A binder for this site on signal peptidase I from Alphaproteobacteria faces a mixed chemical problem. The surface is mostly loops, where charged side chains and exposed backbone lie beside aromatic and aliphatic groups, and any polar group that is buried needs a partner to replace the water it loses.

Target sequence: MGTNALFYFGNAAVDQLRNTGWFVGQFVPAELGLRHQTDVELKWGLHKDGEKRSRPLANGNATTISVLIRGGALRVTFDVGGTPQVVTLRKEGDYVVFGPDVVHFWEADGEPIVLSVRFPSVEVERPRLPAGG

Starting antibody Fv: VH: DVQLQESGPSLVKPSQTLSLTCSVTGDSITGDYWSWIRKFPGNRLEYMGYVFRYGFTDYNPSLKSRISITRDTSKNQYYLDLNSVTTEDTATYYCANLDRGYWGQGTLVTVSA VL: DIVLTQSPATLSVTPGNSVSLSCRASQSVDREFHWYQQKSHESPRLLIKYISTRASGIPSRFRGRGRGTRFRLSINSVETEDFGMYFCQQGFSDPQTFGGGTKLEIK

Predicted starting complex, target first:
């Protein structure tokens, strides 16, 4: 893969292994140039069948977009004022957009590949829970 | 100051239900994750599960058929029930809020005839 | 389940020397990797959260690092109060899991 000051060419699946799933964002070392970004972060999510997020959390101050690239399905459950709302990404190209402080979790059926985009890209901060309900 | 305190029997007979209470002071339990963790002889830690807002729960699959975690927000307490215990359930049991780093002092429960 | 393999099981050190503890995850844990300390007769204490962020009140001699599935906890200039058990923990994939621990003891 080549790099120069004007562009970078790589592969998300290969690069994500080196960066804990994230291939663009502030988590990427600044010396790697254009992949280091504070405005956005991107994750190439390779999921195993039955994989489940350990607990619902919110993504802090970030807006999140998750896109099903191919493979099985991803079920995303949102906590909307104590009422669960389920969105299933099943068809290639299905996506969901959700804002800051939205508590959610996901479960994988089959082995979906999911591209997740979050903005802004925040420093190593754990997701926070909104004030109680 | 947030404090967590485990209470319950220190001795339980095989096949019975182990029941523990976690009393929380200094914070409300309504809006957060409240967990049970146990430490076996030999220093192995096992995450057991949590209760969350609105009474939502999730459990370690290894315990799913035997475990129940419930809460009473009016008493600011949450509970562990572990059914059909064996001597292999002998451990120190902790209540905890892992996200905030709060742990109870732990209570040793021995399962013995 | 994600298996966290800690090494070594026991690490003997003279106070004032520096040490490094290892933990390897069987698969990606994203950024949700944490270190706990447990001294005799005490509850576990959160040391490092999210790979490298020290928890409140943790001295700067404790440092975490890692990438992918390989993680390390470094303790510079070990003090007598640092002896005890150290556990790694992942909070990403259900169920949450802990490593088997490393005992840090006086040489």
């Amino acid at each position: 893969m080549g790099t120069n000051a004007l562009f970078y060419f790589g592969n998300a699946a290969v690069d994500q292994l080196r960066n804990t799933g994230w291939f663009v964002g502030q988590f990427v070392p600044a010396e790697l140039g254009l992949r280091h970004q504070t405005d956005v972060e991107l994750k190439w999510g390779l999921h195993k069948d039955g994989e489940k997020r350990s607990r619902p959390l919110a993504n802090g101050n970030a807006t999140t977009i998750s896109v099903l690239i191919r493979g099985g399905a991803l079920r995303v459950t949102f906590d909307v004022g104590g009422t669960p709302q389920v969105v299933t990404l099943r068809k290639e190209g299905d996506y969901v957009v959700f804002g800051p402080d939205v508590v959610h979790f996901w479960e994988a059926d089959g082995e979906p590949i999911v591209l997740s985009v979050r903005f802004p890209s925040v420093e190593v901060e754990r997701p926070r829970l909104p004030a109680g309900g | 100051d947030v404090q967590l305190q485990e209470s319950g029997p220190s001795l339980v007979k095989p096949s019975q239900t182990l029941s523990l209470t976690c009393s929380v002071t200094g914070d409300s339990i309504t809006g957060d994750y409240w967990s049970w963790i146990r430490k076996f002889p030999g220093n192995r830690l096992e995450y057991m599960g949590y209760v969350f807002r609105y009474g939502f729960t999730d459990y370690n699959p290894s315990l799913k058929s035997r475990i129940s975690i419930t809460r009473d927000t009016s008493k600011n307490q949450y509970y562990l029930d572990l059914n059909s215990v064996t001597t292999e359930d002998t451990a120190t049991y902790y209540c905890a809020n892992l996200d905030r780093g709060y742990w109870g002092q732990g209570t040793l429960v021995t399962v013995s005839a | 389940d994600i298996v966290l393999t800690q090494s070594p099981a026991t690490l003997s050190v003279t106070p004032g020397n520096s040490v490094s503890l290892s933990c390897r995850a069987s698969q990606s844990v994203d950024r949700e990797f944490h270190w706990y300390q447990q001294k005799s007769h005490e509850s576990p204490r959160l040391l490092i959260k999210y790979i490298s962020t020290r928890a409140s009140g943790i001295p700067s001699r404790f440092r975490g690092r890692g990438r992918g599935t390989r993680f390390r906890l470094s303790i510079n200039s070990v003090e007598t109060e640092d002896f005890g058990m150290y556990f790694c923990q992942q909070g990403f994939s259900d169920p949450q899991t802990f490593g088997g621990g490393t005992k840090l003891e006086i040489k």

All structures and binding effects described here are predicted by computation, not measured in a laboratory. Binder residues are marked VH or VL, and unmarked residues belong to the target. Numbering runs sequentially along each chain rather than following an antibody scheme. Each candidate is made from the running best, initially the starting Fv, and compared with it.

Q: What does VH Tyr54→Arg do in CDR-H2?

A: The candidate is expected to be a much stronger binder and becomes the running best. The tyrosine lies against Gly82 and Gly133 and hydrogen-bonds to the Gly82 backbone. Arginine stays against Gly82 and adds a salt bridge to Asp79. That charge pairing plausibly drives the gain, although contacts also shift elsewhere.

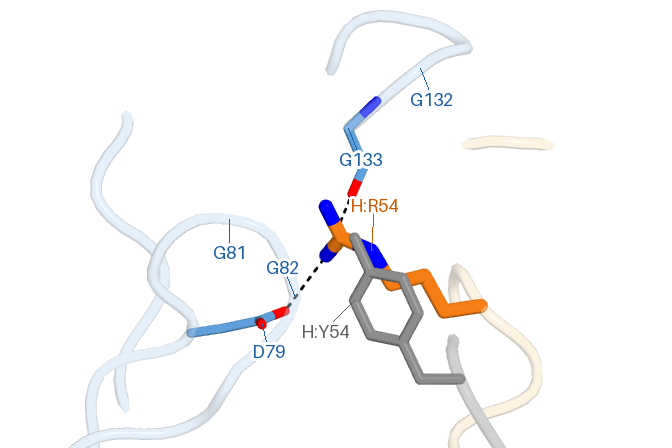
VH Tyr54→Arg near Asp79, Gly82 and Gly133, with the old side chain gray, the new one orange and target residues blue. Here and below, any dashes link polar atoms that lie close in one sampled model; only those that persist from model to model count as bonds in the text.

Q: How does VL Asp30→Ser fare in CDR-L1?

A: A much weaker binder is expected. The aspartate forms a salt bridge with Lys43 and hydrogen-bonds to Trp22, while its backbone bonds to Thr20. The serine candidate cannot be placed reliably on the target, perhaps because a short, neutral side chain leaves Lys43 without a countercharge.

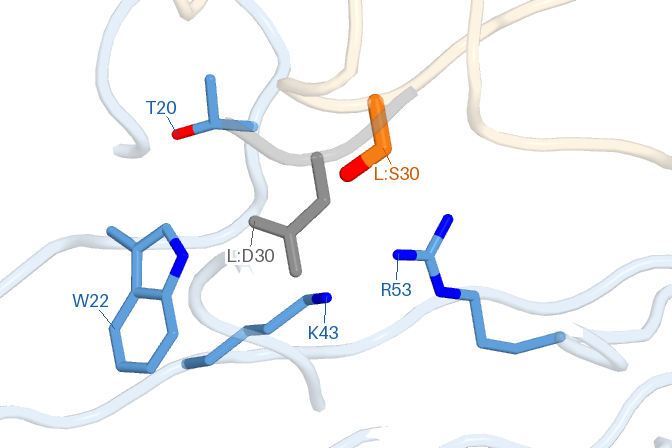
VL Asp30→Ser beside Thr20, Trp22 and Lys43.

Q: What follows from VH Asp99→Arg in CDR-H3?

A: This is expected to be a far weaker binder. The aspartate pairs with Arg55 and Arg126, and no dependable complex emerges after the substitution. Repulsion between the new arginine and those two is a likely reason.

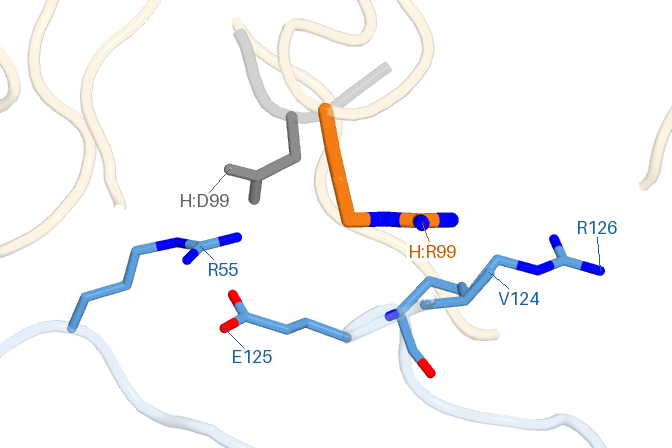
VH Asp99→Arg with Arg55, Glu125 and Arg126.

Q: What about VH Tyr102→Arg / VL Asp30→Leu?

A: The pair is expected to make a much weaker binder. VH Tyr102, in CDR-H3, only grazes Arg128, whereas VL Asp30 engages Lys43 and Trp22 through a carboxylate that leucine lacks. That loss is the likelier cause, but the bound arrangement is uncertain and this candidate cannot separate the substitutions.

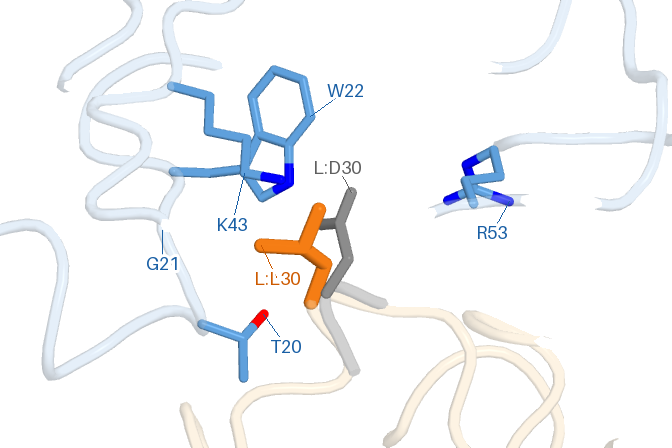
VL Asp30→Leu laid onto the earlier design's pose, near Thr20, Trp22 and Lys43.

Q: Does VL Arg31→Lys in CDR-L1 change the prediction?

A: Binding is expected to be about the same, and the running best keeps arginine. Both side chains rest on Trp22 and Phe27, pair with Glu41 and sit near the like charge of Arg118. Either long, positive side chain appears to serve.

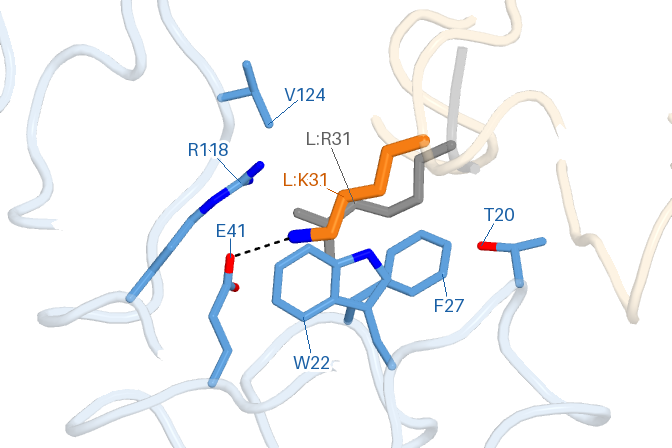
VL Arg31→Lys among Trp22, Phe27, Glu41 and Arg118.

Q: What is the effect of VH Phe52→Trp in CDR-H2?

A: The result is expected to be a stronger binder, so the tryptophan is carried forward. Phenylalanine touches Pro56 and Leu129. The larger indole keeps both and also reaches Val80 and Val103, which suggests that it fills this hydrophobic patch more completely.

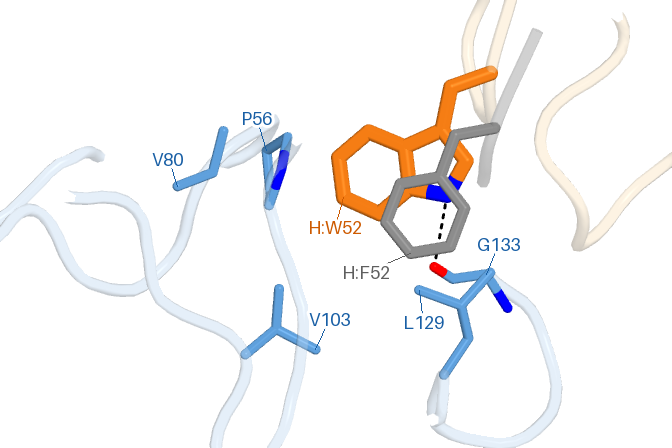
VH Phe52→Trp with Pro56, Val80, Val103 and Leu129.

Q: How does VH Tyr50→Asp / VL Arg31→Gln compare?

A: It is expected to be a much weaker binder. In the running best, VH Tyr50 of CDR-H2 lies against Arg55, and VL Arg31 against Trp22 and Phe27. Shorter replacements may give up that packing, but with no trustworthy model of the complex, neither can be singled out.

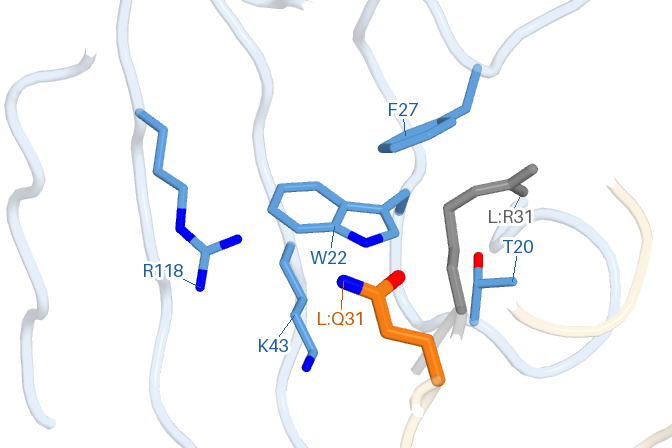
VL Arg31→Gln near Trp22, Phe27 and Arg118.

Q: What happens with VH Asp99→Asn / VL Ser28→Tyr?

A: The expectation is a far weaker binder, with no well-defined placement. Asparagine keeps the aspartate's shape but removes the charge that pairs with Arg55. VL Ser28, in CDR-L1, only brushes Thr20 and Glu51, and tyrosine adds considerable bulk there. Lost charge, crowding or both could be responsible.

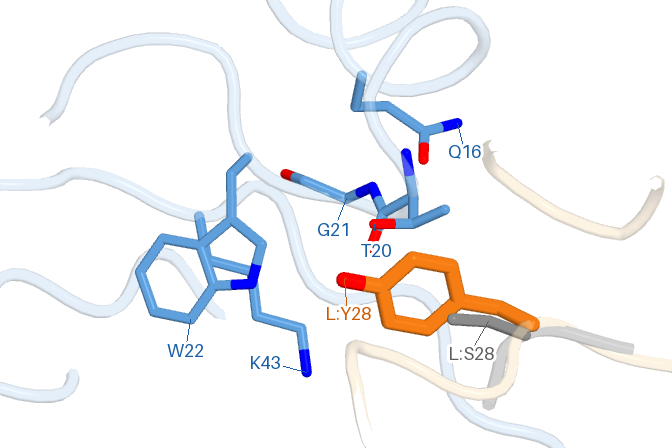
VL Ser28→Tyr laid onto the earlier design's pose, near Gln16, Thr20 and Trp22.

Q: What does VH Tyr33→Phe do in CDR-H1?

A: This candidate is expected to be a much weaker binder. The ring still meets Arg55, Pro56 and Leu129, but the hydrogen bond to the Pro56 backbone disappears with the hydroxyl. Because the ring's packing survives, that bond seems to be an important anchor.

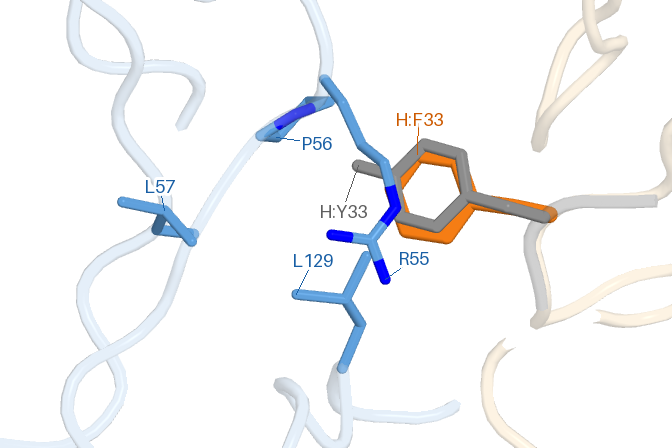
VH Tyr33→Phe beside Arg55, Pro56 and Leu129.

Q: How does VL Tyr50→Trp / VL Phe92→Ile turn out?

A: Together they are expected to give a much weaker binder. In CDR-L2, tryptophan keeps the tyrosine's contacts with Glu125 and Arg126 and trades Val124 for Leu57 and Pro127. In CDR-L3, phenylalanine presses on Arg53 and Trp106 while its backbone bonds to Arg53 and Ser54, whereas isoleucine makes only glancing contact. The loosened CDR-L3 is a plausible cause, though it is not tested alone.

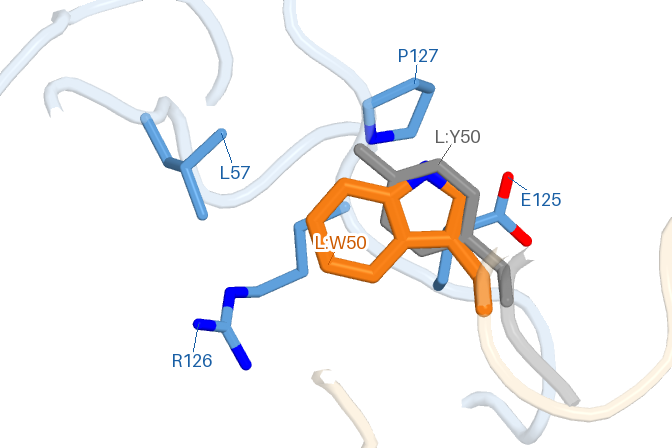
VL Tyr50→Trp with Leu57, Glu125, Arg126 and Pro127, the old binder laid onto the new pose.

Q: What does VL Asp30→Leu do by itself?

A: A far weaker binder is expected, and its position on the target is unresolved. Leucine is roughly the shape of aspartate but can neither pair with Lys43 nor hydrogen-bond to Trp22 through its side chain. As with serine, the result points to a need for the carboxylate.

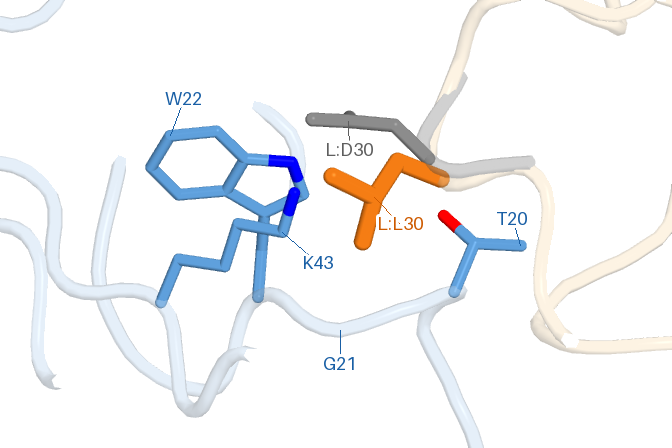
VL Asp30→Leu laid onto the earlier design's pose, beside Thr20, Gly21, Trp22 and Lys43.

Q: What comes of VH Trp52→Lys / VL Tyr50→Lys?

A: This is expected to be a much weaker binder. Of the hydrophobic patch, VH Lys52 retains only Leu129. VL Lys50 keeps Val124 and Arg126 but loses Glu125, and the whole binder shifts. Flexible, charged chains probably replace these rings poorly, though each one's share is unknown.

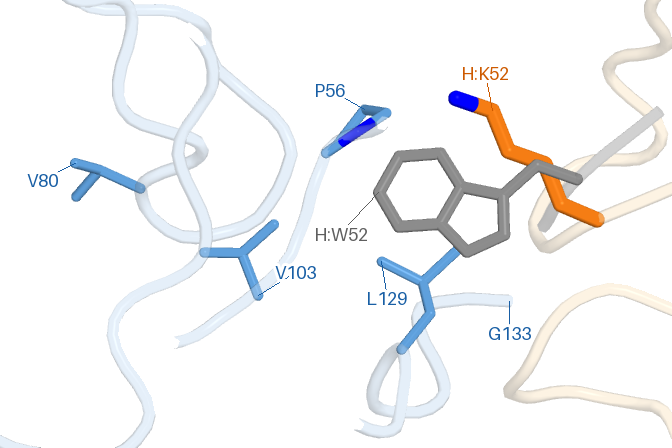
VH Trp52→Lys among Pro56, Val80, Val103 and Leu129.

Q: How does VH Tyr33→Trp fare?

A: The candidate is expected to be a weaker binder. Tryptophan stays against Arg55 and Pro56 but loses Leu129 and the hydrogen bond to the Pro56 backbone. Its ring NH can donate such a bond, but apparently not from the position the hydroxyl reaches.

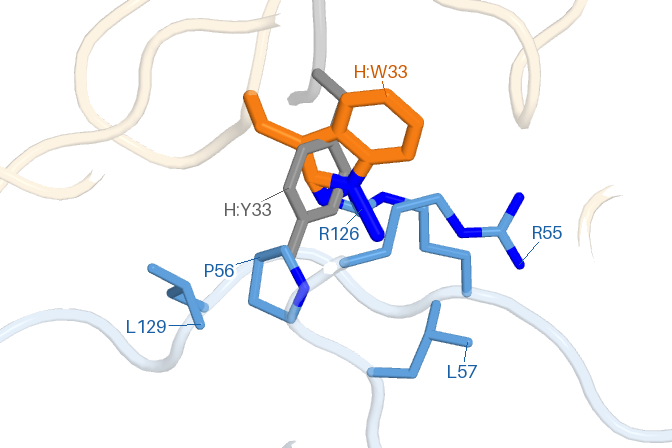
VH Tyr33→Trp near Arg55, Pro56 and Leu129.

Q: What is predicted for VH Tyr33→His?

A: A weaker binder is expected here too. The smaller ring touches only Pro56 and makes no bond to its backbone. Phenylalanine, tryptophan and histidine all lose that bond, although the contacts do not explain why phenylalanine costs the most.

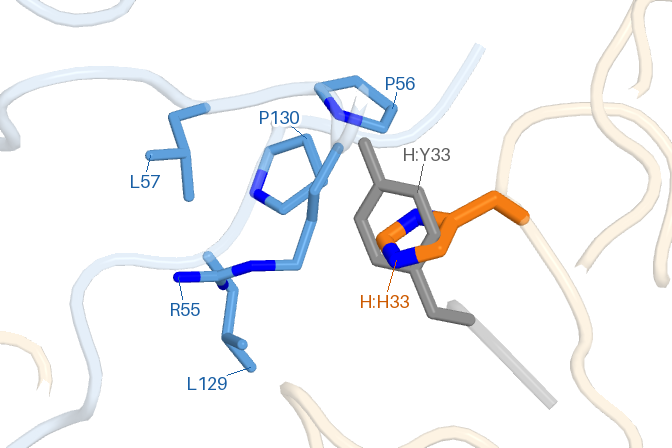
VH Tyr33→His with Arg55, Pro56 and Leu129.

Q: What happens with VH Arg53→Lys / VL Gly91→Ser?

A: The pair is expected to make a stronger binder, and both substitutions join the running best. In CDR-H2, lysine stays against Gly133 and hydrogen-bonds to its backbone, where arginine bonds to that of Val80. In CDR-L3, serine preserves the bonds that glycine's backbone makes to Arg53, Ser54 and Arg55. Some contacts elsewhere lapse, including the salt bridge from VL Glu32 to Arg55, so the gain has no clear structural explanation and cannot be assigned to either substitution.

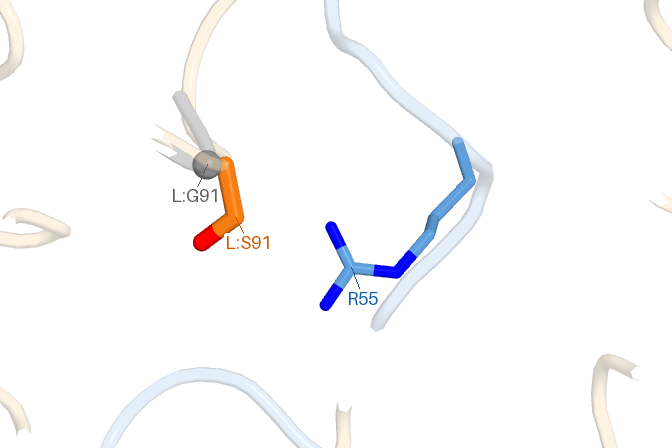
VL Gly91→Ser beside Arg55.

Q: How does VL Arg31→Gln / VL Ser93→His compare?

A: It is expected to be a much weaker binder. Glutamine loses the arginine's hold on Trp22 and Phe27 and finds no lasting partner, while histidine in CDR-L3 keeps the serine's hydrogen bond and contact with Glu51. Suspicion therefore falls on the glutamine, but it is only ever tried alongside another change.

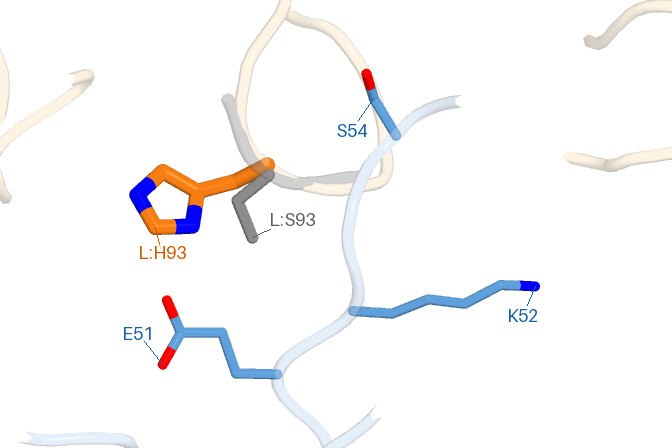
VL Ser93→His near Glu51, Lys52 and Ser54.

Q: What is the effect of VL Asp30→Glu / VL Ser93→Gln?

A: The expected result is a far weaker binder. Glutamate keeps the Trp22 hydrogen bond and Lys43 salt bridge but no longer nestles against Lys43. Glutamine touches Glu51 without the serine's hydrogen bond. Across the interface, VH Tyr33 loses its bond to the Pro56 backbone, so one or both longer side chains may disturb the overall fit.

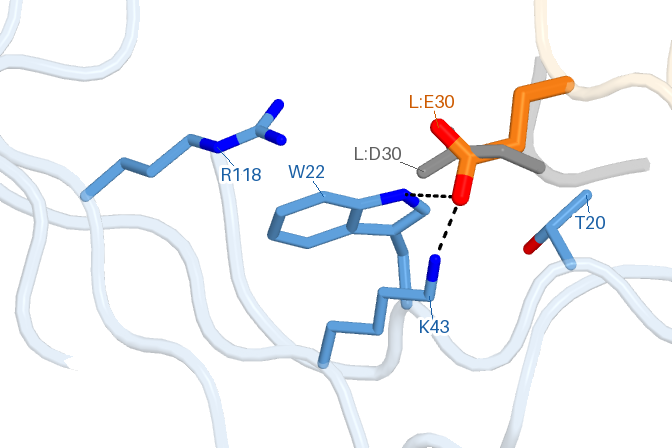
VL Asp30→Glu with Thr20, Trp22, Lys43 and Arg118.

The best design overall carries VH Phe52→Trp / VH Arg53→Lys / VH Tyr54→Arg / VL Gly91→Ser. It is expected to be a much stronger binder than the starting Fv, and its interface is modelled with confidence.

Final sequence: VH: DVQLQESGPSLVKPSQTLSLTCSVTGDSITGDYWSWIRKFPGNRLEYMGYVWKRGFTDYNPSLKSRISITRDTSKNQYYLDLNSVTTEDTATYYCANLDRGYWGQGTLVTVSA VL: DIVLTQSPATLSVTPGNSVSLSCRASQSVDREFHWYQQKSHESPRLLIKYISTRASGIPSRFRGRGRGTRFRLSINSVETEDFGMYFCQQSFSDPQTFGGGTKLEIK

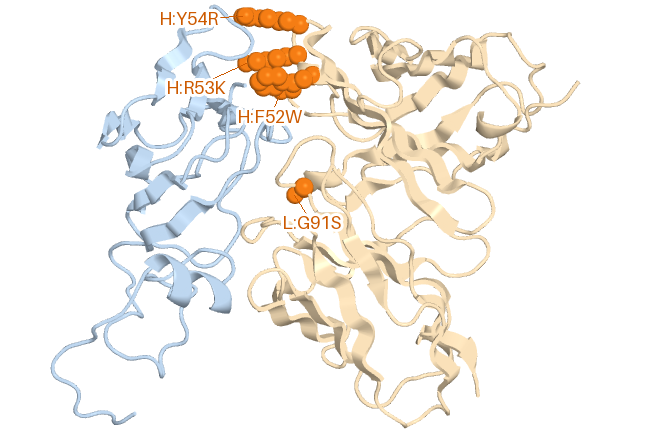
The whole final complex, with the target pale blue, the binder pale orange and side chains that differ from the start as orange spheres.

The predictions favor a binder that grips the target's Lys52 to Pro56 loop with hydrogen bonds. The backbone of VL positions 91, 92 and 94 runs along it, VL Phe92 rests on Trp106, and the hydroxyl of VH Tyr33 reaches the Pro56 backbone. They also favor acids opposite the target's basic residues, particularly VL Asp30 at Lys43 and VH Asp99 at Arg55.

Around these anchors, the preferred side chains are a large aromatic at VH 52 for Pro56, Val80 and Leu129, and arginine or lysine at VL 31 for Trp22 and Phe27. Arginine at VH 54 gives the largest predicted gain, although in the final model it bonds to the Gly81 backbone instead of pairing with Asp79. VH Lys53 and VL Ser91 are supported only as a pair.

The predictions argue against removing the charge at VL 30, reversing it at VH 99, or exchanging VH Tyr33 for another ring. Paired substitutions suggest, less firmly, keeping aromatics at VH 50, VH 52 and VL 92, and avoiding longer side chains at VL 30 and VL 93 together.